# Minibinder mutations against an Oscillospiraceae MmcQ/YjbR family DNA-binding protein

Target sequence: MDFRSPDRDAVLNHAEEAFGDQPEYLWMKFPRDAVLRHRDNAKWYALVLEVPRCKVGLEGEGMVDILDVKCDPILIGSLLHERGFRPAYHMNKANWITILLDGSLPEDQVFDLLHLSFELTRKKR

Starting minibinder sequence: SDDDELREQRRILRGMVRFLRRMLPSLRARAAEQGKRARIVVTIERDESGRPVKQSAALEVIN

Modelled complex:
Amino acid sequence: MDFRSPDRDAVLNHAEEAFGDQPEYLWMKFPRDAVLRHRDNAKWYALVLEVPRCKVGLEGEGMVDILDVKCDPILIGSLLHERGFRPAYHMNKANWITILLDGSLPEDQVFDLLHLSFELTRKKR
Amino acid sequence: SDDDELREQRRILRGMVRFLRRMLPSLRARAAEQGKRARIVVTIERDESGRPVKQSAALEVIN
């Protein structure tokens, strides 16, 4: 199967197209680290971060882009056995998961999980 | 309202199942290399009146 894998720009562009959200850059020391949050309740639903490879269990020197999303805890348990997924970096590991943006996952799977996080954090009522 | 919450729960469950179905072919191929099978399992927890209170989906690998 031939598949496209998203980089950070594809994720951020998709969030704008699908949700109308612009990224926020909240850390002066980490100017490429972006947060996506709902406009109405301010809850975060994604982080797009640049992290050292060793911090997410990858070999080699240098950095890798990741996507953190909120995810159902039972689904997290299934995903942590799969390539391209890691315990959440920075965020609570019980409710968040790290997706590697290193070419290992097809974009439809990545965007499905982004949409699920958006729904899990949406304003109720 | 309770109806809105139930509709939201169903939407989230459908999204999880859709995601898992997209992953399923590759998961089954990997499982078959080890002589195993893979399937999607939906779990629904209900209160005493039978009302759903928690819904989730997971991948199960079996012999």

All structures are models, and each verdict on whether a mutation strengthens, weakens or maintains binding comes from computation rather than measurement.

## Design 1: Q55->M/A58->G

Q55->M/A58->G outperforms the starting design in silico, and both mutations are kept. They lie on the binder's second strand, where, before and after, residue 55 only grazes target D72 and residue 58 only grazes target I74 and S78. On the first helix, binder M23 gains packing against target F85. Removing a methyl group at 58 might let the binder settle differently, but the contacts give no clear explanation.

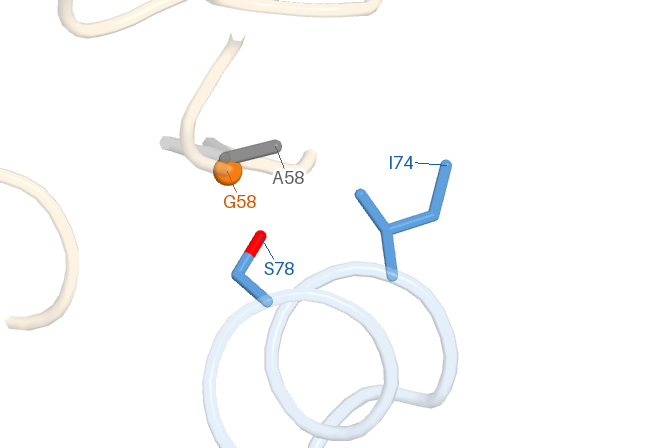
A58->G beside target I74 and S78, with the old side chain in gray, the new one in orange and target residues in blue. Here and below, any dashes link polar atoms that lie close in one sampled model; the text goes by what most predictions agree on, which may be fewer bonds.

## Design 2: M16->L/A57->K

M16->L/A57->K is predicted to impair binding severely relative to design 1, and yields no reliable model of the complex. Binder M16, on the first helix, had packed against target D72, L75 and L116, while strand residue A57 lay at the edge of target I74 and L75. Branched leucine may fit less well than flexible methionine, or lysine may place a charge too near these hydrophobic residues.

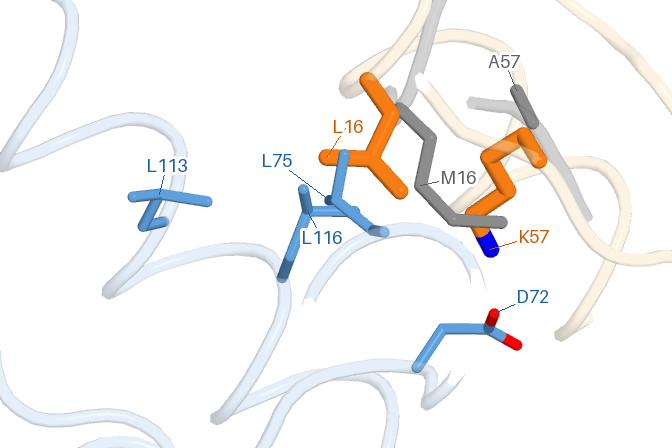
M16->L/A57->K overlaid on the earlier pose, with target D72, L75, L113 and L116.

## Design 3: E8->D/R22->E

With E8->D/R22->E, the binder greatly underperforms design 1 in silico and cannot be placed with confidence. Both original helix residues formed salt bridges, E8 with target K124 and R22 with target D108 and D112. Glutamate at 22 would face these aspartates with a like charge, a plausible source of repulsion, although the shorter reach of aspartate at 8 could also contribute.

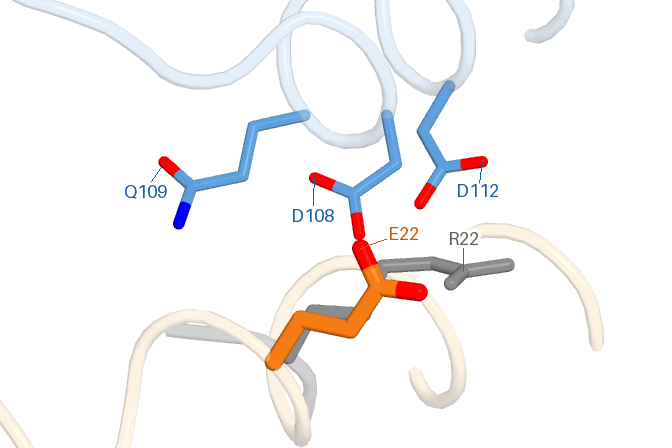
R22->E overlaid on the earlier pose, with target D108, Q109 and D112.

## Design 4: M23->Q/K54->Q

A large predicted impairment of binding follows M23->Q/K54->Q, so design 1 remains the best design so far. Binder M23 had packed against target L79, E82, F85 and Q109, whereas glutamine engages only Q109, through packing and a hydrogen bond. Binder R22 also stops packing on target D112. Strand residue 54 touches the target only lightly in either form, but loses its positive charge near target D72. Either the reduced packing or the lost charge could be responsible.

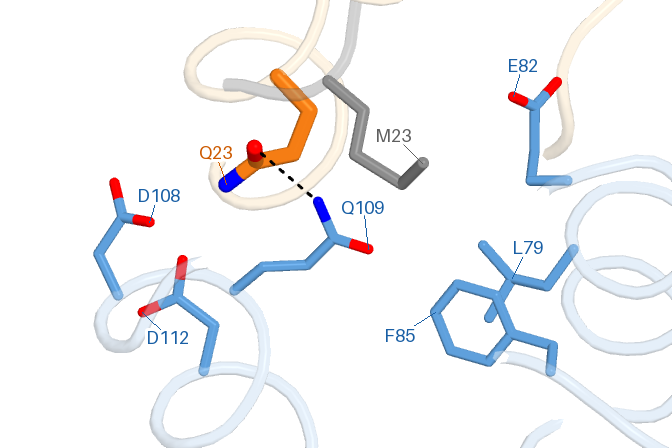
M23->Q with target L79, E82, F85, D108, Q109 and D112.

## Design 5: M23->L/S56->I

In silico, M23->L/S56->I underperforms design 1 by a wide margin, with no dependable pose. Leucine keeps binder position 23 hydrophobic but may not reproduce methionine's reach across target L79, E82, F85 and Q109. On the strand, S56 had hydrogen-bonded to target D72 while packing on I74, and isoleucine has no hydroxyl to supply that bond.

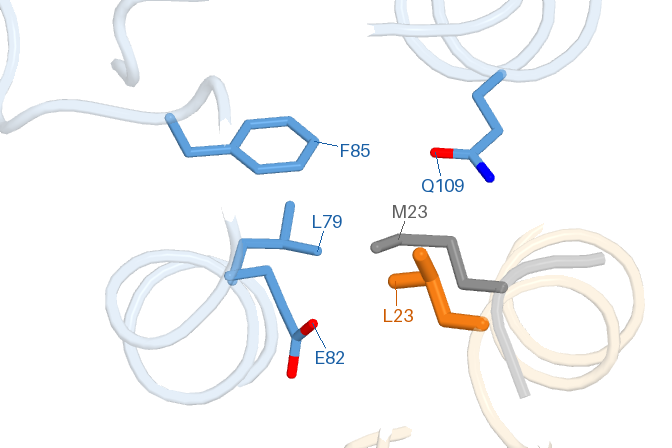
M23->L with target L79, E82, F85 and Q109.

## Design 6: I12->L/F19->V

I12->L/F19->V is predicted to improve binding over design 1, and both helix mutations are carried forward. Leucine at 12 packs on target E119 and L120, as isoleucine did. F19 had spread across target L75, L79, Q109, D112 and L113; the smaller valine packs on D112 and L113, and its backbone hydrogen-bonds to Q109.

Elsewhere, binder R22 gains packing on target Q109, K54 a salt bridge with target D72, and L59 packing on target S78. Binder M23 loses its packing on target F85 and Q109, as does L27 on target E82. Less bulk at 19 may let the helix seat differently, though neither mutation is tested alone.

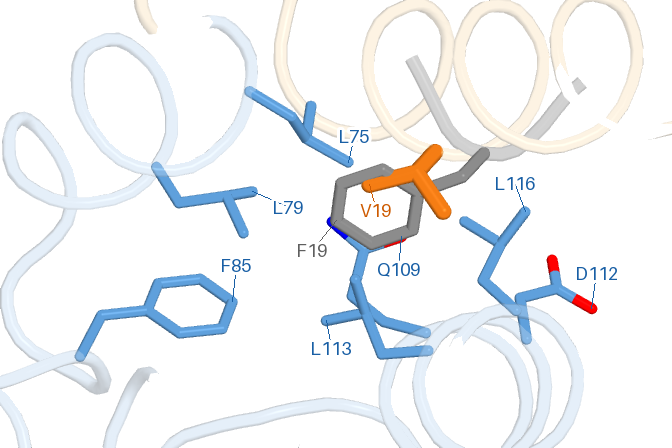
F19->V with target L75, L79, F85, Q109, D112, L113 and L116.

## Design 7: E8->Q/M23->Q

The pair E8->Q/M23->Q outperforms design 6 in silico and becomes the best design so far. Binder residue 8 trades its salt bridge with target K124 for packing on target E119 and a hydrogen bond to that residue's backbone. Q23 keeps methionine's packing on target L79 and adds hydrogen bonds to E82 and Q109.

Binder R22 now also hydrogen-bonds to target Q109, while giving up its salt bridge with D108. Binder V19 shifts its packing from target D112 toward L79 and Q109, and binder L59 stops packing on target S78. The contrast with design 4 suggests that the value of Q23 depends on context, perhaps on having valine at 19 or retaining K54.

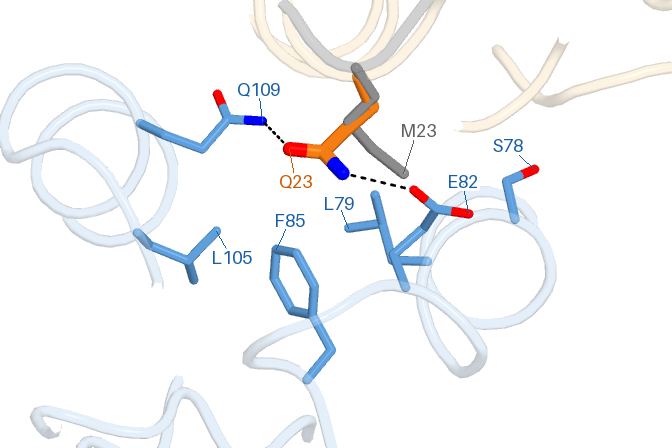
M23->Q with target S78, L79, E82, F85, L105 and Q109.

## Design 8: L20->Y/A57->M

Compared with design 7, L20->Y/A57->M is predicted to impair binding sharply. Binder L20 had packed on target L75; tyrosine keeps that contact and also packs on and hydrogen-bonds to D72. Methionine at 57 makes no lasting contact, losing even alanine's light touch on target I74 and L75. The binder shifts, and although its Q23 gains contacts with target L75 and S78, its Q8 and R11 lose their bonds to target E119. Accommodating the ring may cost more than the new contacts return.

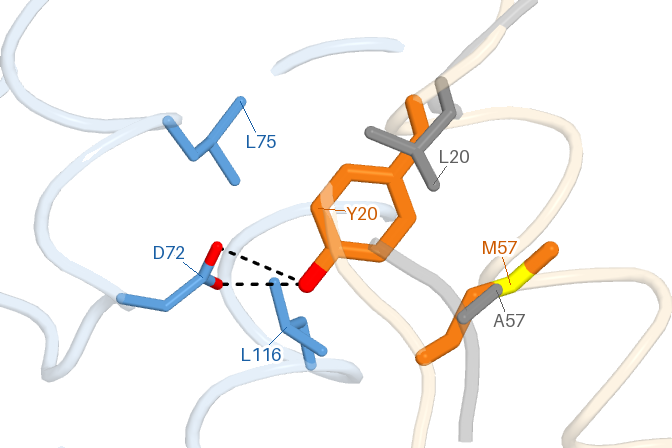
L20->Y/A57->M with target D72, L75 and L116, and the old binder overlaid on the new pose.

## Design 9: R7->Q/R18->H

R7->Q/R18->H underperforms design 7 in silico. Binder residue 7 has no persistent target contact in either form. Further along the helix, histidine at 18 still packs on target D112, but a hydrogen bond replaces arginine's salt bridge. Binder V19 and R22 lose their hydrogen bonds to target Q109, while R22 regains its salt bridge with D108. Both mutations remove positive charge, which may matter against the acidic residues on this face of the target.

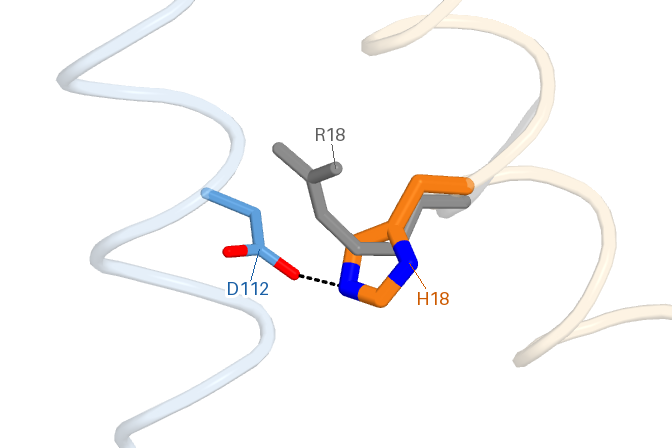
R18->H with target D112.

## Design 10: L12->H/R18->Y

Predicted binding is heavily impaired by L12->H/R18->Y relative to design 7, and no trustworthy pose emerges. Histidine puts a polar ring where binder L12 had packed on target E119 and L120. Tyrosine cannot form the salt bridge that binder R18 made with target D112. Either could explain the result.

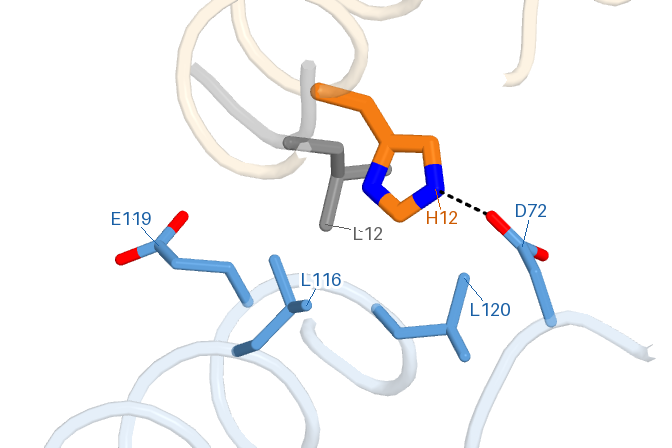
L12->H with target D72, L116, E119 and L120.

## Design 11: R22->I/R30->Y

The R22->I/R30->Y variant underperforms design 7 drastically in silico and also lacks a credible pose. Binder R22 had formed a salt bridge with target D112 and a hydrogen bond with Q109. Binder R30, two helical turns later, had paired with target E82 and packed on H81. Neither replacement is charged, so the loss of these salt bridges is a likely cause.

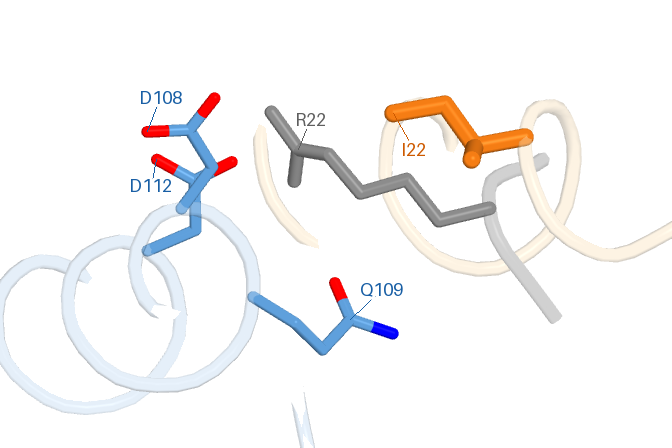
R22->I overlaid on the earlier pose, with target D108, Q109 and D112.

## Design 12: L12->V/S56->E

L12->V/S56->E is predicted to impair binding greatly against design 7. Valine at binder position 12 still packs on target E119 and L120. Glutamate at 56, however, keeps neither serine's hydrogen bond to target D72 nor its packing on I74, and binder V19 loses its backbone bond to target Q109. An acid next to D72 is the more obvious suspect, though the smaller residue at 12 is not cleared.

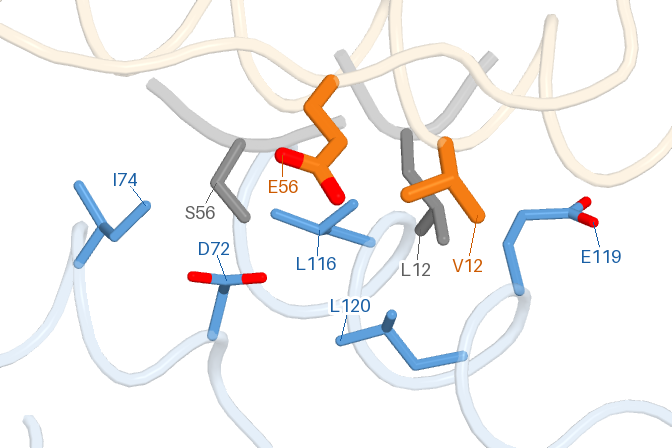
L12->V/S56->E with target D72, I74, L116, E119 and L120.

## Design 13: E5->I/L20->Y

With E5->I/L20->Y, the design underperforms design 7 in silico. Binder E5 only brushed target K124, and isoleucine finds no stable partner. Y20 hydrogen-bonds to target D72 and packs on D72, L75 and L116, where leucine reached only L75. As in design 8, the binder moves and its Q8 and R11 lose their bonds to target E119. The same displacement with a different accompanying mutation points to the tyrosine as its cause.

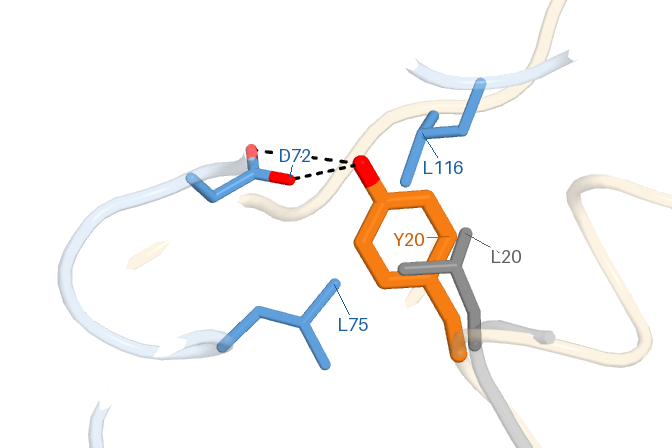
L20->Y with target D72, L75 and L116, and the old binder overlaid on the new pose.

## Design 14: R7->Y/L59->K

For R7->Y/L59->K, the prediction is a major impairment of binding relative to design 7. Binder position 7 again makes no consistent target contact. On the strand, the backbone of L59 had hydrogen-bonded to target S78, which lysine scarcely reaches. Binder V19 and R22 also lose their bonds to target Q109. Since lysine has the same backbone groups, its effect is probably indirect, perhaps through the way the strand sits against the rest of the binder.

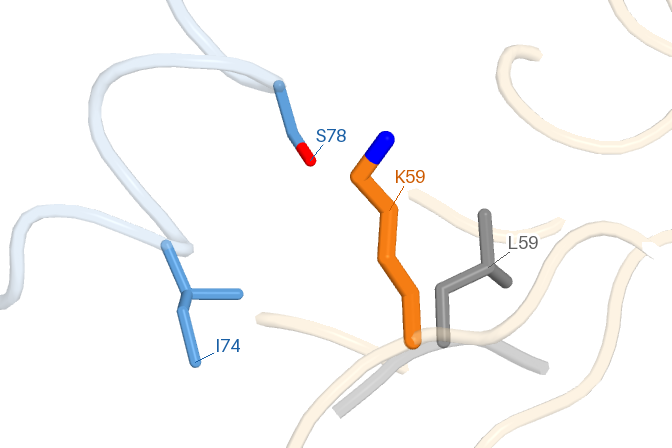
L59->K with target I74 and S78, and the old binder overlaid on the new pose.

## Design 15: R18->K/V19->F

R18->K/V19->F substantially underperforms design 7 in silico. Lysine at binder position 18 does not maintain arginine's contact with target D112. The restored F19 packs broadly on target L75, L79, Q109, D112 and L113, but lacks valine's backbone bond to Q109. Binder R22 loses its hydrogen bond to target Q109, and Q23 its bond to target E82. Together with design 6, this suggests that the ring's extra packing comes at the expense of nearby polar contacts, although K18 may share the blame.

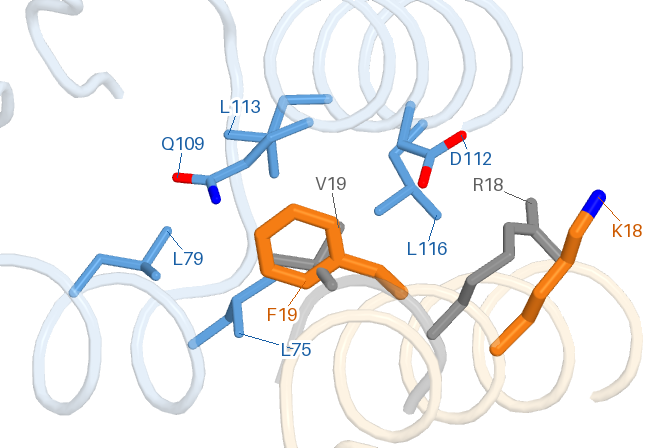
R18->K/V19->F with target L75, L79, Q109, D112, L113 and L116.

## Design 16: L12->N/M16->V

Binding is predicted to be strongly impaired by L12->N/M16->V compared with design 7, and the binder adopts a different pose. Its residue 12 leaves target E119 and L120 to hydrogen-bond with H115. Valine at 16 packs on target L116 and E119, losing methionine's contacts with D72 and L75. The original hydrophobic pair probably helps hold the helix in register, a role these shorter side chains may be unable to fill together.

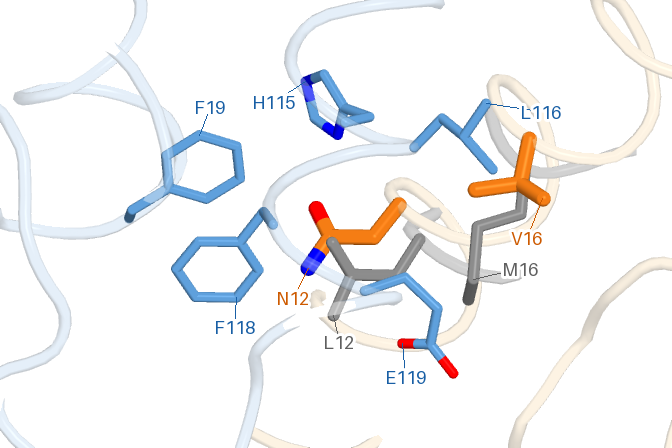
L12->N/M16->V with target F19, H115, L116, F118 and E119, and the old binder overlaid on the new pose.

## Design 17: V19->L/Q23->D

In silico, V19->L/Q23->D underperforms design 7 severely, leaving the binder's placement uncertain. Leucine adds bulk where binder V19 fitted against target L79, Q109 and L113. Aspartate is shorter than binder Q23, cannot donate the hydrogen bond to target E82, and would bring a like charge near it. Crowding, repulsion or both may be involved.

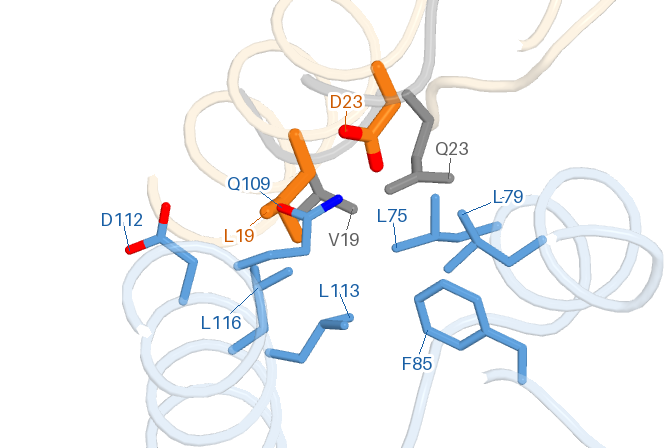
V19->L/Q23->D overlaid on the earlier pose, with target L75, L79, F85, Q109, D112, L113 and L116.

## Design 18: Q8->H/L27->Y

Q8->H/L27->Y is predicted to impair binding relative to design 7. Histidine at binder position 8 packs on and hydrogen-bonds to target E119, though glutamine's bond to the backbone is gone. Tyrosine at 27 packs on target E82, as leucine did. Binder Q23 loses its hydrogen bond to that glutamate, and R22 exchanges its bond to target Q109 for a salt bridge with D108. The larger ring at 27 may disturb these neighbors, but its effect cannot be separated from that of H8.

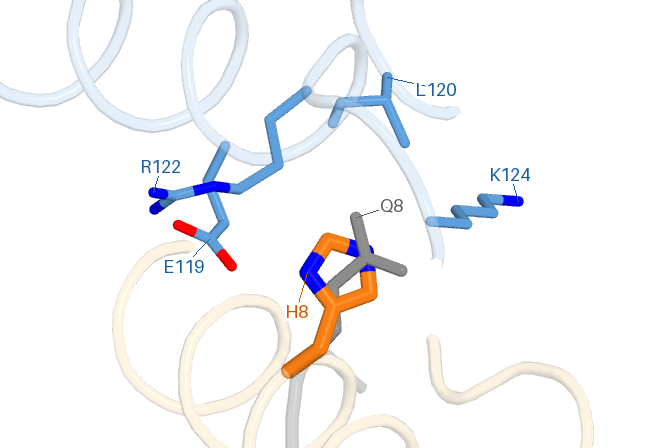
Q8->H with target E119, L120, R122 and K124.

## Design 19: R18->K/S56->W

R18->K/S56->W markedly underperforms design 7 in silico. Unlike in design 15, binder K18 preserves the salt bridge and packing with target D112. Tryptophan at 56 packs on target I74 but loses serine's hydrogen bond to D72. Binder M16 also loses contact with target L75, and R22 its bond to target Q109. The tryptophan is therefore the likelier cause, consistent with the other large replacements at 56.

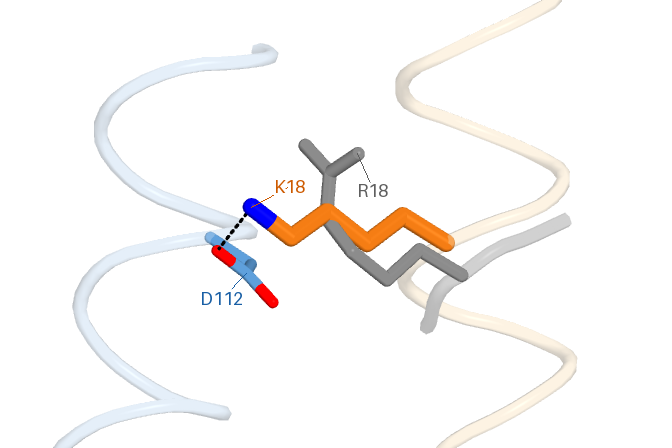
R18->K with target D112.

## Final design

Design 7 is the best overall. It carries E8->Q/I12->L/F19->V/M23->Q/Q55->M/A58->G, has a confidently modelled interface and far outperforms the starting design in silico.

Final sequence: SDDDELRQQRRLLRGMVRVLRRQLPSLRARAAEQGKRARIVVTIERDESGRPVKMSAGLEVIN

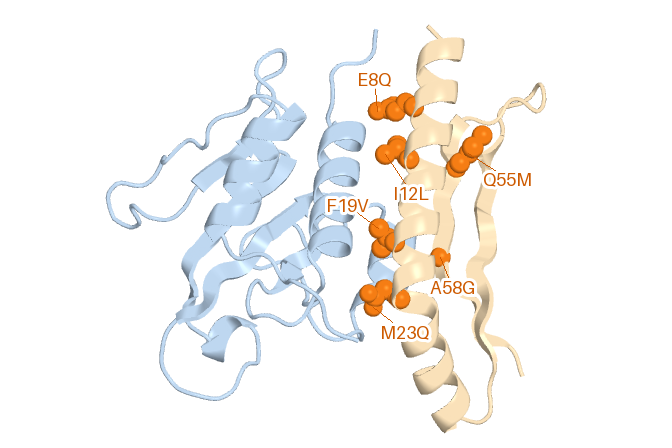
The final complex, with the target in pale blue, the binder in pale orange and side chains that differ from the start as orange spheres.

## What the predictions favor against this target

The predictions favor a binder helix with modestly sized hydrophobic side chains: leucine at 12 against target E119 and L120, methionine at 16 against D72, L75 and L116, valine at 19 against L79 and L113, and leucine at 20 against L75.

Around these, they favor charged and polar residues matched to the target's acids. Binder R11 pairs with target E119, R18 and R22 with D112, and R30 with E82. Glutamine at binder position 8 reaches the backbone of target E119, and glutamine at 23, in the V19 background, links target E82 and Q109. On the strand, the favored binder has K54 and a small, hydroxyl-bearing S56 facing target D72, alanine and glycine at 57 and 58, and L59 bonded through its backbone to target S78.

The predictions argue against acids at binder positions 22, 23 and 56, extra bulk at 19, 20, 56 and 57, polar residues at 12, and removal of the interface arginines. Because every design changes a pair of residues, these preferences are inferences, best supported where a pattern recurs.